# Design review: a minibinder against a sarcosine oxidase gamma subunit

The binder covered a mixed surface of its target, a protein of the sarcosine oxidase gamma subunit family from Planctomycetaceae. The site comprised a largely polar loop near the N-terminus, an acidic helix, a short proline-alanine loop segment and a nonpolar stretch at the C-terminus.

Target sequence: MTETINRQSPIQQLLADRRPEWMSQTELPLVLRFQDEAAEESLMQRLGLCDFSGLPKLGLKGVEAGDWLRAQGVDVPNSTYETRRLSDGGWIGCLGKNEYLLESSPANEVVPTLNRRLHSESNRLLRVERQDASFLLTGSLAPGVLAQTCGINIAEASPGRLILTRVAGVSCVVLPDFLEETRAYRLWFDCSYAVYLWETLLNICAESGGDAIGVGVIIAATLP

The starting design was a helical minibinder of 64 residues: MSEREEEEERAKYREELYKALLLQEELLTPEERERIIAKIRSGASAEELEALYRRMEAIVEARR

In silico complex, binder last:
Amino acid sequence: MTETINRQSPIQQLLADRRPEWMSQTELPLVLRFQDEAAEESLMQRLGLCDFSGLPKLGLKGVEAGDWLRAQGVDVPNSTYETRRLSDGGWIGCLGKNEYLLESSPANEVVPTLNRRLHSESNRLLRVERQDASFLLTGSLAPGVLAQTCGINIAEASPGRLILTRVAGVSCVVLPDFLEETRAYRLWFDCSYAVYLWETLLNICAESGGDAIGVGVIIAATLP
Amino acid sequence: MSEREEEEERAKYREELYKALLLQEELLTPEERERIIAKIRSGASAEELEALYRRMEAIVEARR
Repeated sequence: MTETINRQSPIQQLLADRRPEWMSQTELPLVLRFQDEAAEESLMQRLGLCDFSGLPKLGLKGVEAGDWLRAQGVDVPNSTYETRRLSDGGWIGCLGKNEYLLESSPANEVVPTLNRRLHSESNRLLRVERQDASFLLTGSLAPGVLAQTCGINIAEASPGRLILTRVAGVSCVVLPDFLEETRAYRLWFDCSYAVYLWETLLNICAESGGDAIGVGVIIAATLP
Repeated sequence: MSEREEEEERAKYREELYKALLLQEELLTPEERERIIAKIRSGASAEELEALYRRMEAIVEARR
């Protein structure tokens, strides 16, 4: 059994400096909230930035990867840059022929299960070594933040399709999404840039009254 | 109970209620889920949050 212990976000100190309330009873380094829920709900709807780096992630590659994932019950996208939802509320995306990127939701069910079931690797089915961090940018003003930091028109992007682009100079996989009726953008990028990208995006958010938010309001917004 | 102890208890039951929302969603009705969210948002006392948690725990156990 793979041990999961006290893993830290690549921006752990930046989060801790805000003295947040943590999800202390999980093995995931996720902030529950930085401030009261009403304020964070307003931020989520208008302009919020949440650290998702603590969510388990999995890269898979190989001619058998899609069929293996389907055998595990995953709804696998059929073409490059398409995405699907995981049963725990996470996502799977196709990065290229026979190459997939997965991230669990805070419920943290699917990626750990897949990891337990992947017993051996070969050139036909293997894990892709990735050291990714991820953020969620939310709210009606989020497109404006991306307009300042990206060279492409995010407004023309199809919802649910991956976009490979630079955000504030950092190569990211971007997934335009919605939290119910609220716009959201998932950003996935190399963890070595996480401190820089967090600070840069948060400074831009602050100019329009945005701020950091925890996963609590995200959990509340994504339940049926 | 001191102000610090009260806030620590509030945080404890706040986290437990979020976990119930996250992990036991199939065993809670939409109305029950909304009640949990509303209670968290209201700034309820530790005693109120604990009482809600214990009611939800009993409901989940009965439906398990």

All structures and binding effects described here were predicted by computation, and none was measured. Each variant made one mutation in the parent sequence, meaning the best design up to that point, and was compared with it.

## 1. Glu15→Leu

Glu15, on the binder's first helix, lay against target Met23, Ser24 and Gln25, hydrogen-bonding to the Ser24 side chain and the backbone of Ser24 and Gln25. For Glu15→Leu, predicted binding to the target was much lower. No reliable pose emerged, probably because leucine cannot supply the hydrogen bonds that held this loop.

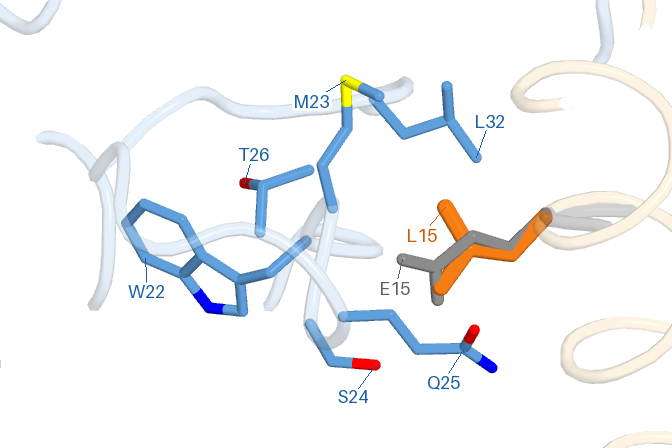
Glu15→Leu laid onto the parent's pose, with the old side chain gray, the new one orange, and target residues including Met23, Ser24 and Gln25 blue. Only one of the repeated predictions is pictured each time, with dashes for its possible hydrogen bonds; the description keeps to bonds found in a majority of the models.

## 2. Ile40→Tyr

Ile40, on the binder's second helix, rested against target Glu37. The modelled interface after Ile40→Tyr was plausibly far less stable. The binder could not be placed with confidence, which suggested too little room for an aromatic ring.

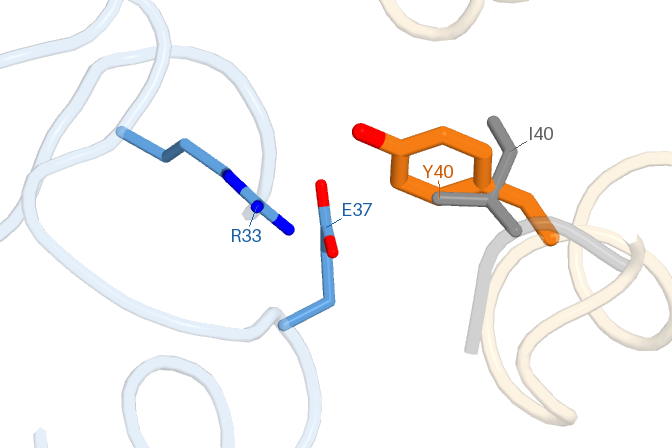
Ile40→Tyr laid onto the parent's pose, beside target Arg33 and Glu37.

## 3. Leu22→Thr

Binder Leu22, late in the first helix, nestled against target Pro106, Ala107 and Ile219. With Leu22→Thr, the complex was expected to form much less readily, and its geometry became uncertain. Threonine is shorter, more polar and less suited to a helix, so it probably covered this nonpolar patch poorly.

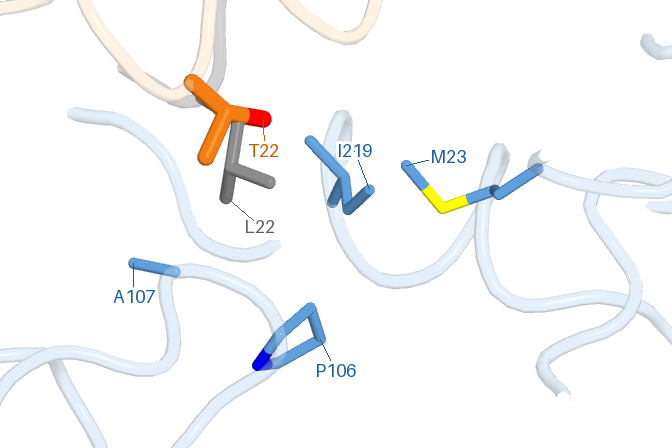
Leu22→Thr superimposed on the parent's pose, with target Pro106, Ala107 and Ile219.

## 4. Ala11→Lys

Ala11, in the binder's first helix, only grazed target Glu21. The predicted interaction between the target and the Ala11→Lys variant suffered badly, and no dependable pose was found. Although lysine might have paired with the glutamate, its length may have been hard to accommodate so near the target loop.

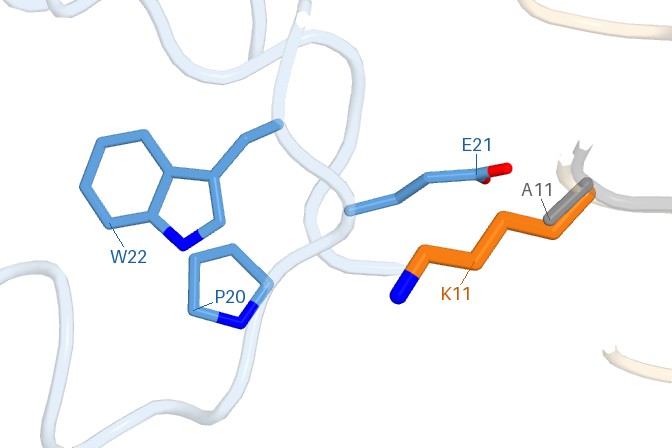
Ala11→Lys laid onto the parent's pose, near target Pro20, Glu21 and Trp22.

## 5. Arg41→Met

Binder Arg41, on the second helix, leaned on target Glu41 and formed a salt bridge with it. The prediction placed Arg41→Met far below the parent sequence, without a well-defined complex. Methionine keeps a long, flexible side chain but has no charge, so the missing salt bridge was the likely cause.

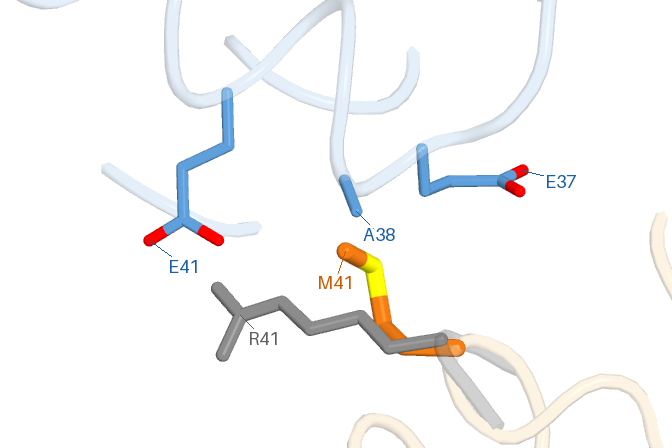
Arg41→Met overlaid on the parent's pose, with target Glu37, Ala38 and Glu41.

## 6. Arg14→Val

From the first helix, binder Arg14 made salt bridges to target Glu21 and Glu37 while lying against the like-charged target Arg33. For Arg14→Val, computed binding was lower, and the pose was uncertain. Losing the attraction to both glutamates apparently outweighed any relief from repulsion between the arginines.

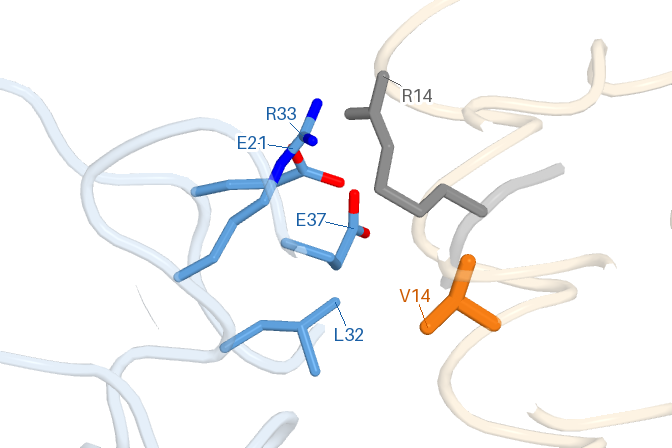
Arg14→Val with target Glu21, Leu32, Arg33 and Glu37.

## 7. Leu22→Arg

Arginine replaced the binder leucine that met target Pro106, Ala107 and Ile219. The predicted interface after Leu22→Arg was plausibly much less stable. No trustworthy arrangement resulted, perhaps because a long, charged side chain would give up water here without gaining a charged partner.

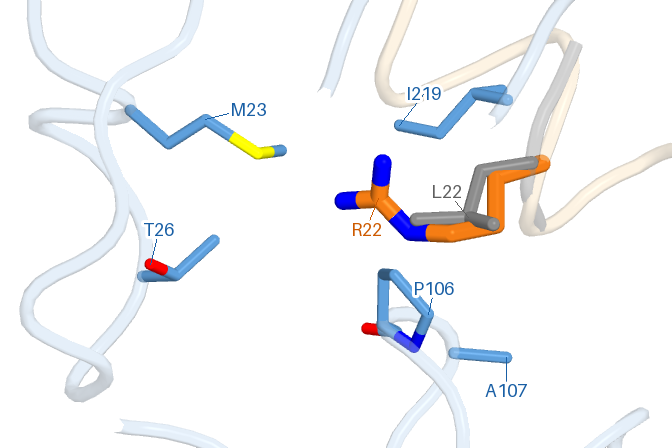
Leu22→Arg laid onto the parent's pose, among target Met23, Pro106, Ala107 and Ile219.

## 8. Arg33→Tyr

The binder's own Arg33, on its second helix, hydrogen-bonded to the backbone of Pro224, the target's last residue. With Arg33→Tyr, the complex was predicted to form far less readily. Its contacts could not be established, but a rigid ring probably could not reproduce arginine's flexible reach to backbone oxygens.

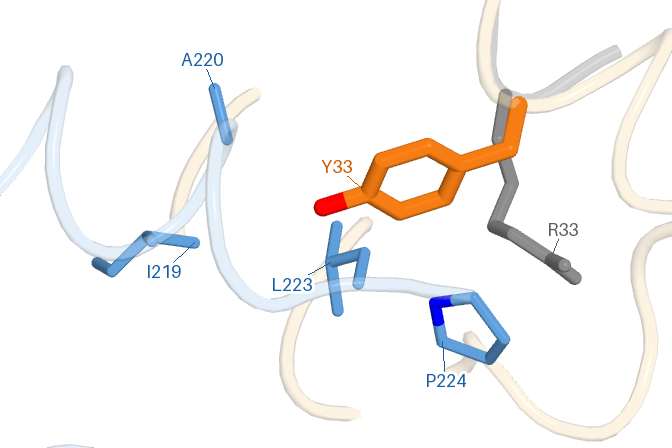
Arg33→Tyr superimposed on the parent's pose, near target Ala220, Leu223 and Pro224.

## 9. Leu22→Phe

This mutation offered target Pro106, Ala107 and Ile219 an aromatic ring in place of binder Leu22. The modelled interaction with the Leu22→Phe variant suffered heavily, leaving the binder without a settled position. Taken with threonine and arginine, this suggested that the patch required leucine's size and shape as well as its nonpolar character.

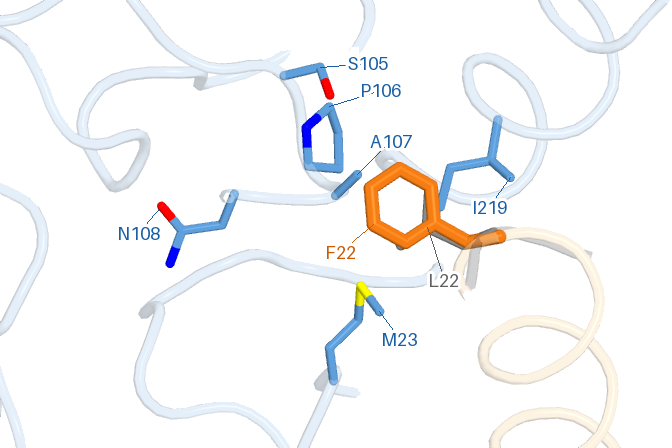
Leu22→Phe overlaid on the parent's pose, with target Pro106, Ala107 and Ile219.

## 10. Glu16→Ala

Binder Glu16, in the first helix, hydrogen-bonded to target Gln25. The prediction placed Glu16→Ala above the parent sequence, and the mutation was carried forward. Alanine made no lasting target contact, but binder Glu15 now touched target Leu32, and binder Lys19 bonded to the backbone of target Gln25. Alanine may have steadied the helix and let its neighbours settle against the loop.

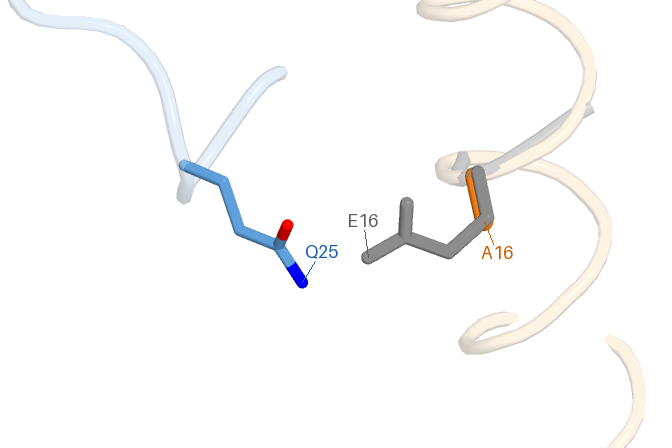
Glu16→Ala beside target Gln25.

## 11. Arg41→His

Histidine replaced the binder arginine that paired with target Glu41. For Arg41→His, expected binding was much lower, and no reliable pose was obtained. Histidine is shorter and mostly neutral, so this result, like that for methionine, pointed to a need for a long, positively charged side chain.

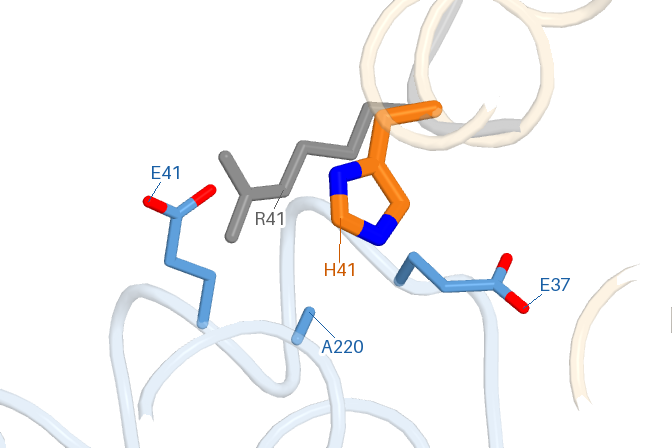
Arg41→His laid onto the parent's pose, with target Glu37, Glu41 and Ala220.

## 12. Ile40→Leu

Binder Ile40, in contact with target Glu37, was exchanged for its isomer. The modelled interface after Ile40→Leu was plausibly more stable, and this variant became the parent sequence. Leu40 only brushed Glu37, while binder Arg14 gained packing against target Glu21 and the contacts gained with Glu16→Ala disappeared. These shifts did not clearly explain the benefit. Leucine may simply have suited the helix better than isoleucine, without tyrosine's bulk.

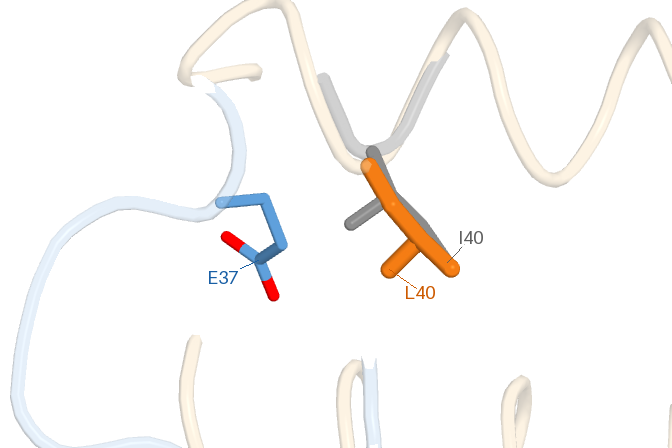
Ile40→Leu beside target Glu37.

## 13. Arg35→Glu

Arg35, on the binder's second helix, had no persistent contact with the target. With Arg35→Glu, the complex was predicted to form more readily, and the mutation was kept. Glu35 also stayed clear of the target, although binder Leu40 now sat more fully against target Glu37. The effect was presumably indirect, perhaps through a change in charge balance within the binder.

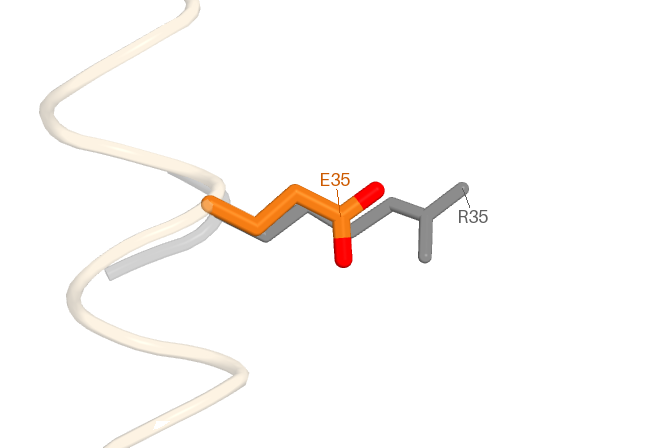
Arg35→Glu, with no target residue near enough to be drawn.

## 14. Leu23→Val

Leu23, in the loop after the binder's first helix, touched target Ala107. The computed interaction with the Leu23→Val variant was essentially unaffected, and the parent sequence kept leucine. The shorter valine lost the contact, which suggested that it had contributed little.

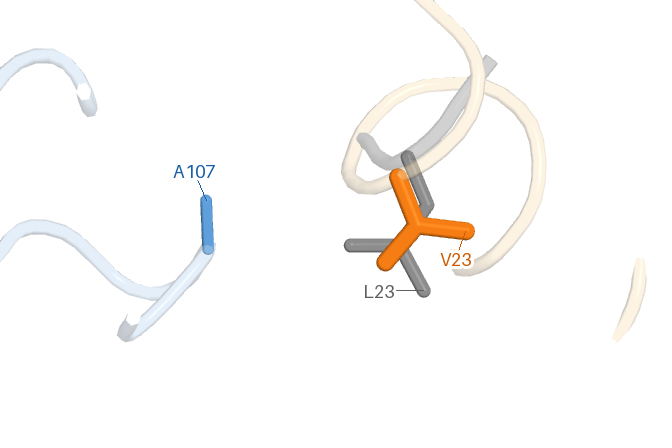
Leu23→Val beside target Ala107.

## 15. Arg33→Asp

Aspartate replaced binder Arg33, the hydrogen-bond partner of the target's Pro224 backbone. The prediction put Arg33→Asp far below the parent sequence and gave no clear pose. A short, negative side chain cannot donate hydrogen bonds to backbone oxygens, so, like tyrosine, it probably failed to hold the target's tail.

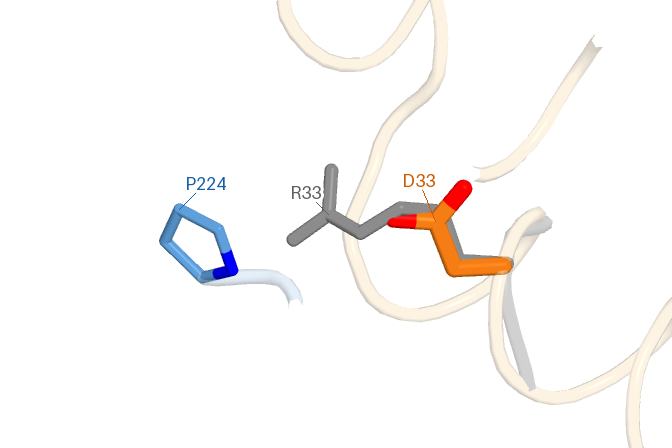
Arg33→Asp overlaid on the parent's pose, near target Pro224.

## 16. Gln24→Pro

Gln24, in the binder's loop, did not engage the target consistently. For Gln24→Pro, predicted binding was higher, and the mutation joined the parent sequence. Proline only skimmed target Pro224, but binder Leu21 gained packing against target Ile219 and Ala220, and binder Arg33 bonded to the backbone of target Thr222. Binder Leu23 lost its contact with target Ala107. By restricting the loop, proline may have seated nearby residues better against the target's C-terminal stretch.

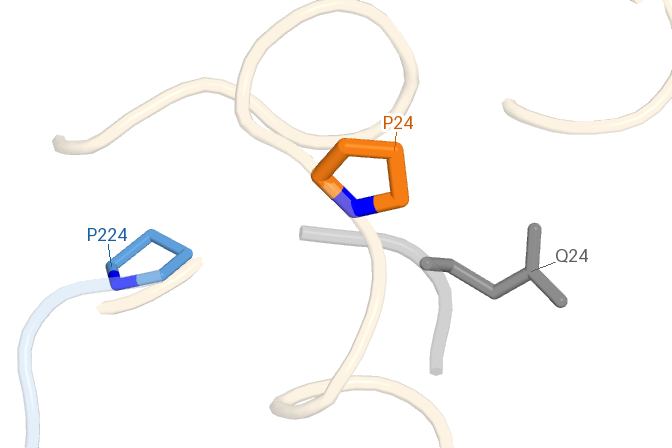
Gln24→Pro near target Pro224, with the old binder laid onto the new pose.

## 17. Glu15→Tyr

Binder Glu15 still hydrogen-bonded to target Ser24 and Gln25, and it lay against both, as well as target Met23 and Leu32. The computed interface after Glu15→Tyr was plausibly far less stable. Tyrosine kept contact only with Met23 and Ser24 and made none of the hydrogen bonds. As with leucine, bulk appeared to be no substitute for a carboxylate that could accept bonds from the loop.

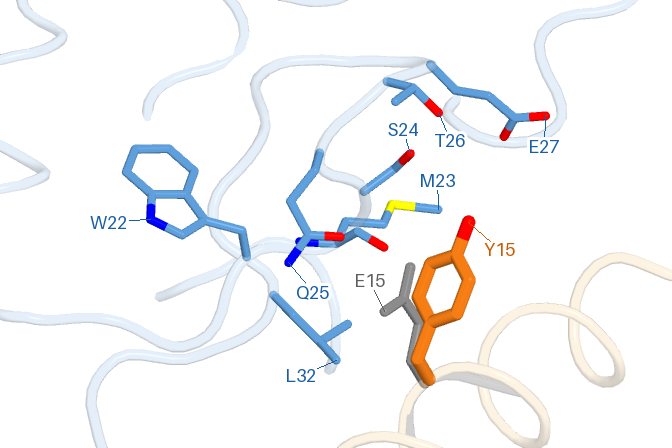
Glu15→Tyr with target Met23, Ser24, Gln25 and Leu32.

## 18. Arg14→Glu

This mutation reversed the charge of binder Arg14, which bridged target Glu21 and Glu37 alongside target Arg33. With Arg14→Glu, the complex was expected to form much less readily.

Glu14 touched target Leu32 and formed a salt bridge with target Arg33, but it lost both original bridges and sat close to the negative Glu37. Binder Tyr18 lost its hydrogen bond to that glutamate, and binder Glu15 its contact with Leu32. Binder Arg10 picked up a bridge to Glu37, though close to target Arg33. Together with the valine result, this suggested that the target's two acids mattered more here than its arginine.

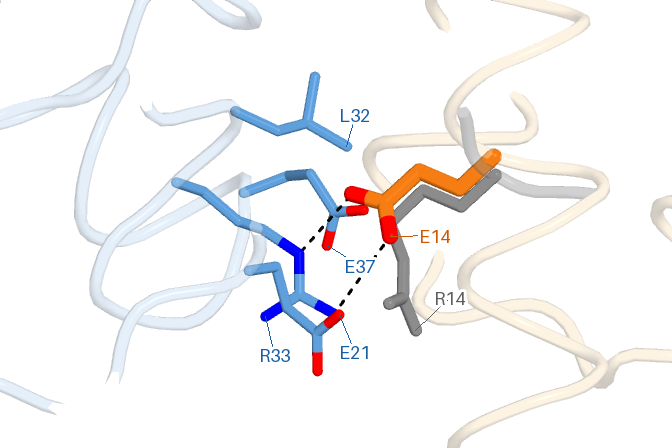
Arg14→Glu with target Glu21, Leu32, Arg33 and Glu37.

## The resulting design and what the target favored

The best design combined Glu16→Ala, Gln24→Pro, Arg35→Glu and Ile40→Leu. Its predicted binding ranked far above that of the start, and its interface was modelled with confidence.

Final sequence: MSEREEEEERAKYREALYKALLLPEELLTPEEREEIIAKLRSGASAEELEALYRRMEAIVEARR

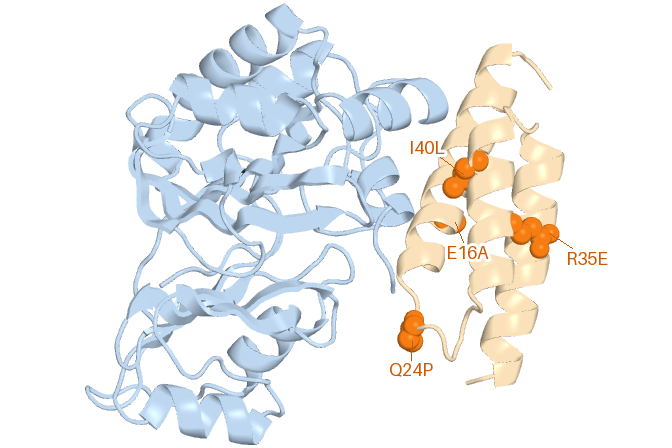
The whole final complex, with the target pale blue, the binder pale orange and the side chains that differ from the start as orange spheres.

On the binder's first helix, the predictions favored arginine at position 14 to bridge target Glu21 and Glu37, glutamate at 15 to hydrogen-bond with target Ser24 and Gln25, and leucine at 22 to fit against target Pro106, Ala107 and Ile219. On the second helix, they favored arginine at 41 opposite target Glu41, and arginine at 33, which in the final model bonded to the backbone of target Ala220 and Thr222 and rested on Pro224. Binder Tyr18 met target Leu32, Glu37 and Gly216, and binder Leu21 and Ile37 covered target Ala220, but these three positions were never varied.

The favored mutations all lay at the margin of the interface or away from it: alanine at binder position 16, proline at 24, glutamate at 35 and leucine at 40. The predictions argued against removing positive charge from 14, 33 or 41, trading the carboxylate at 15 for a nonpolar or aromatic group, putting a small polar, charged or aromatic residue at 22, and introducing lysine at 11 or tyrosine at 40.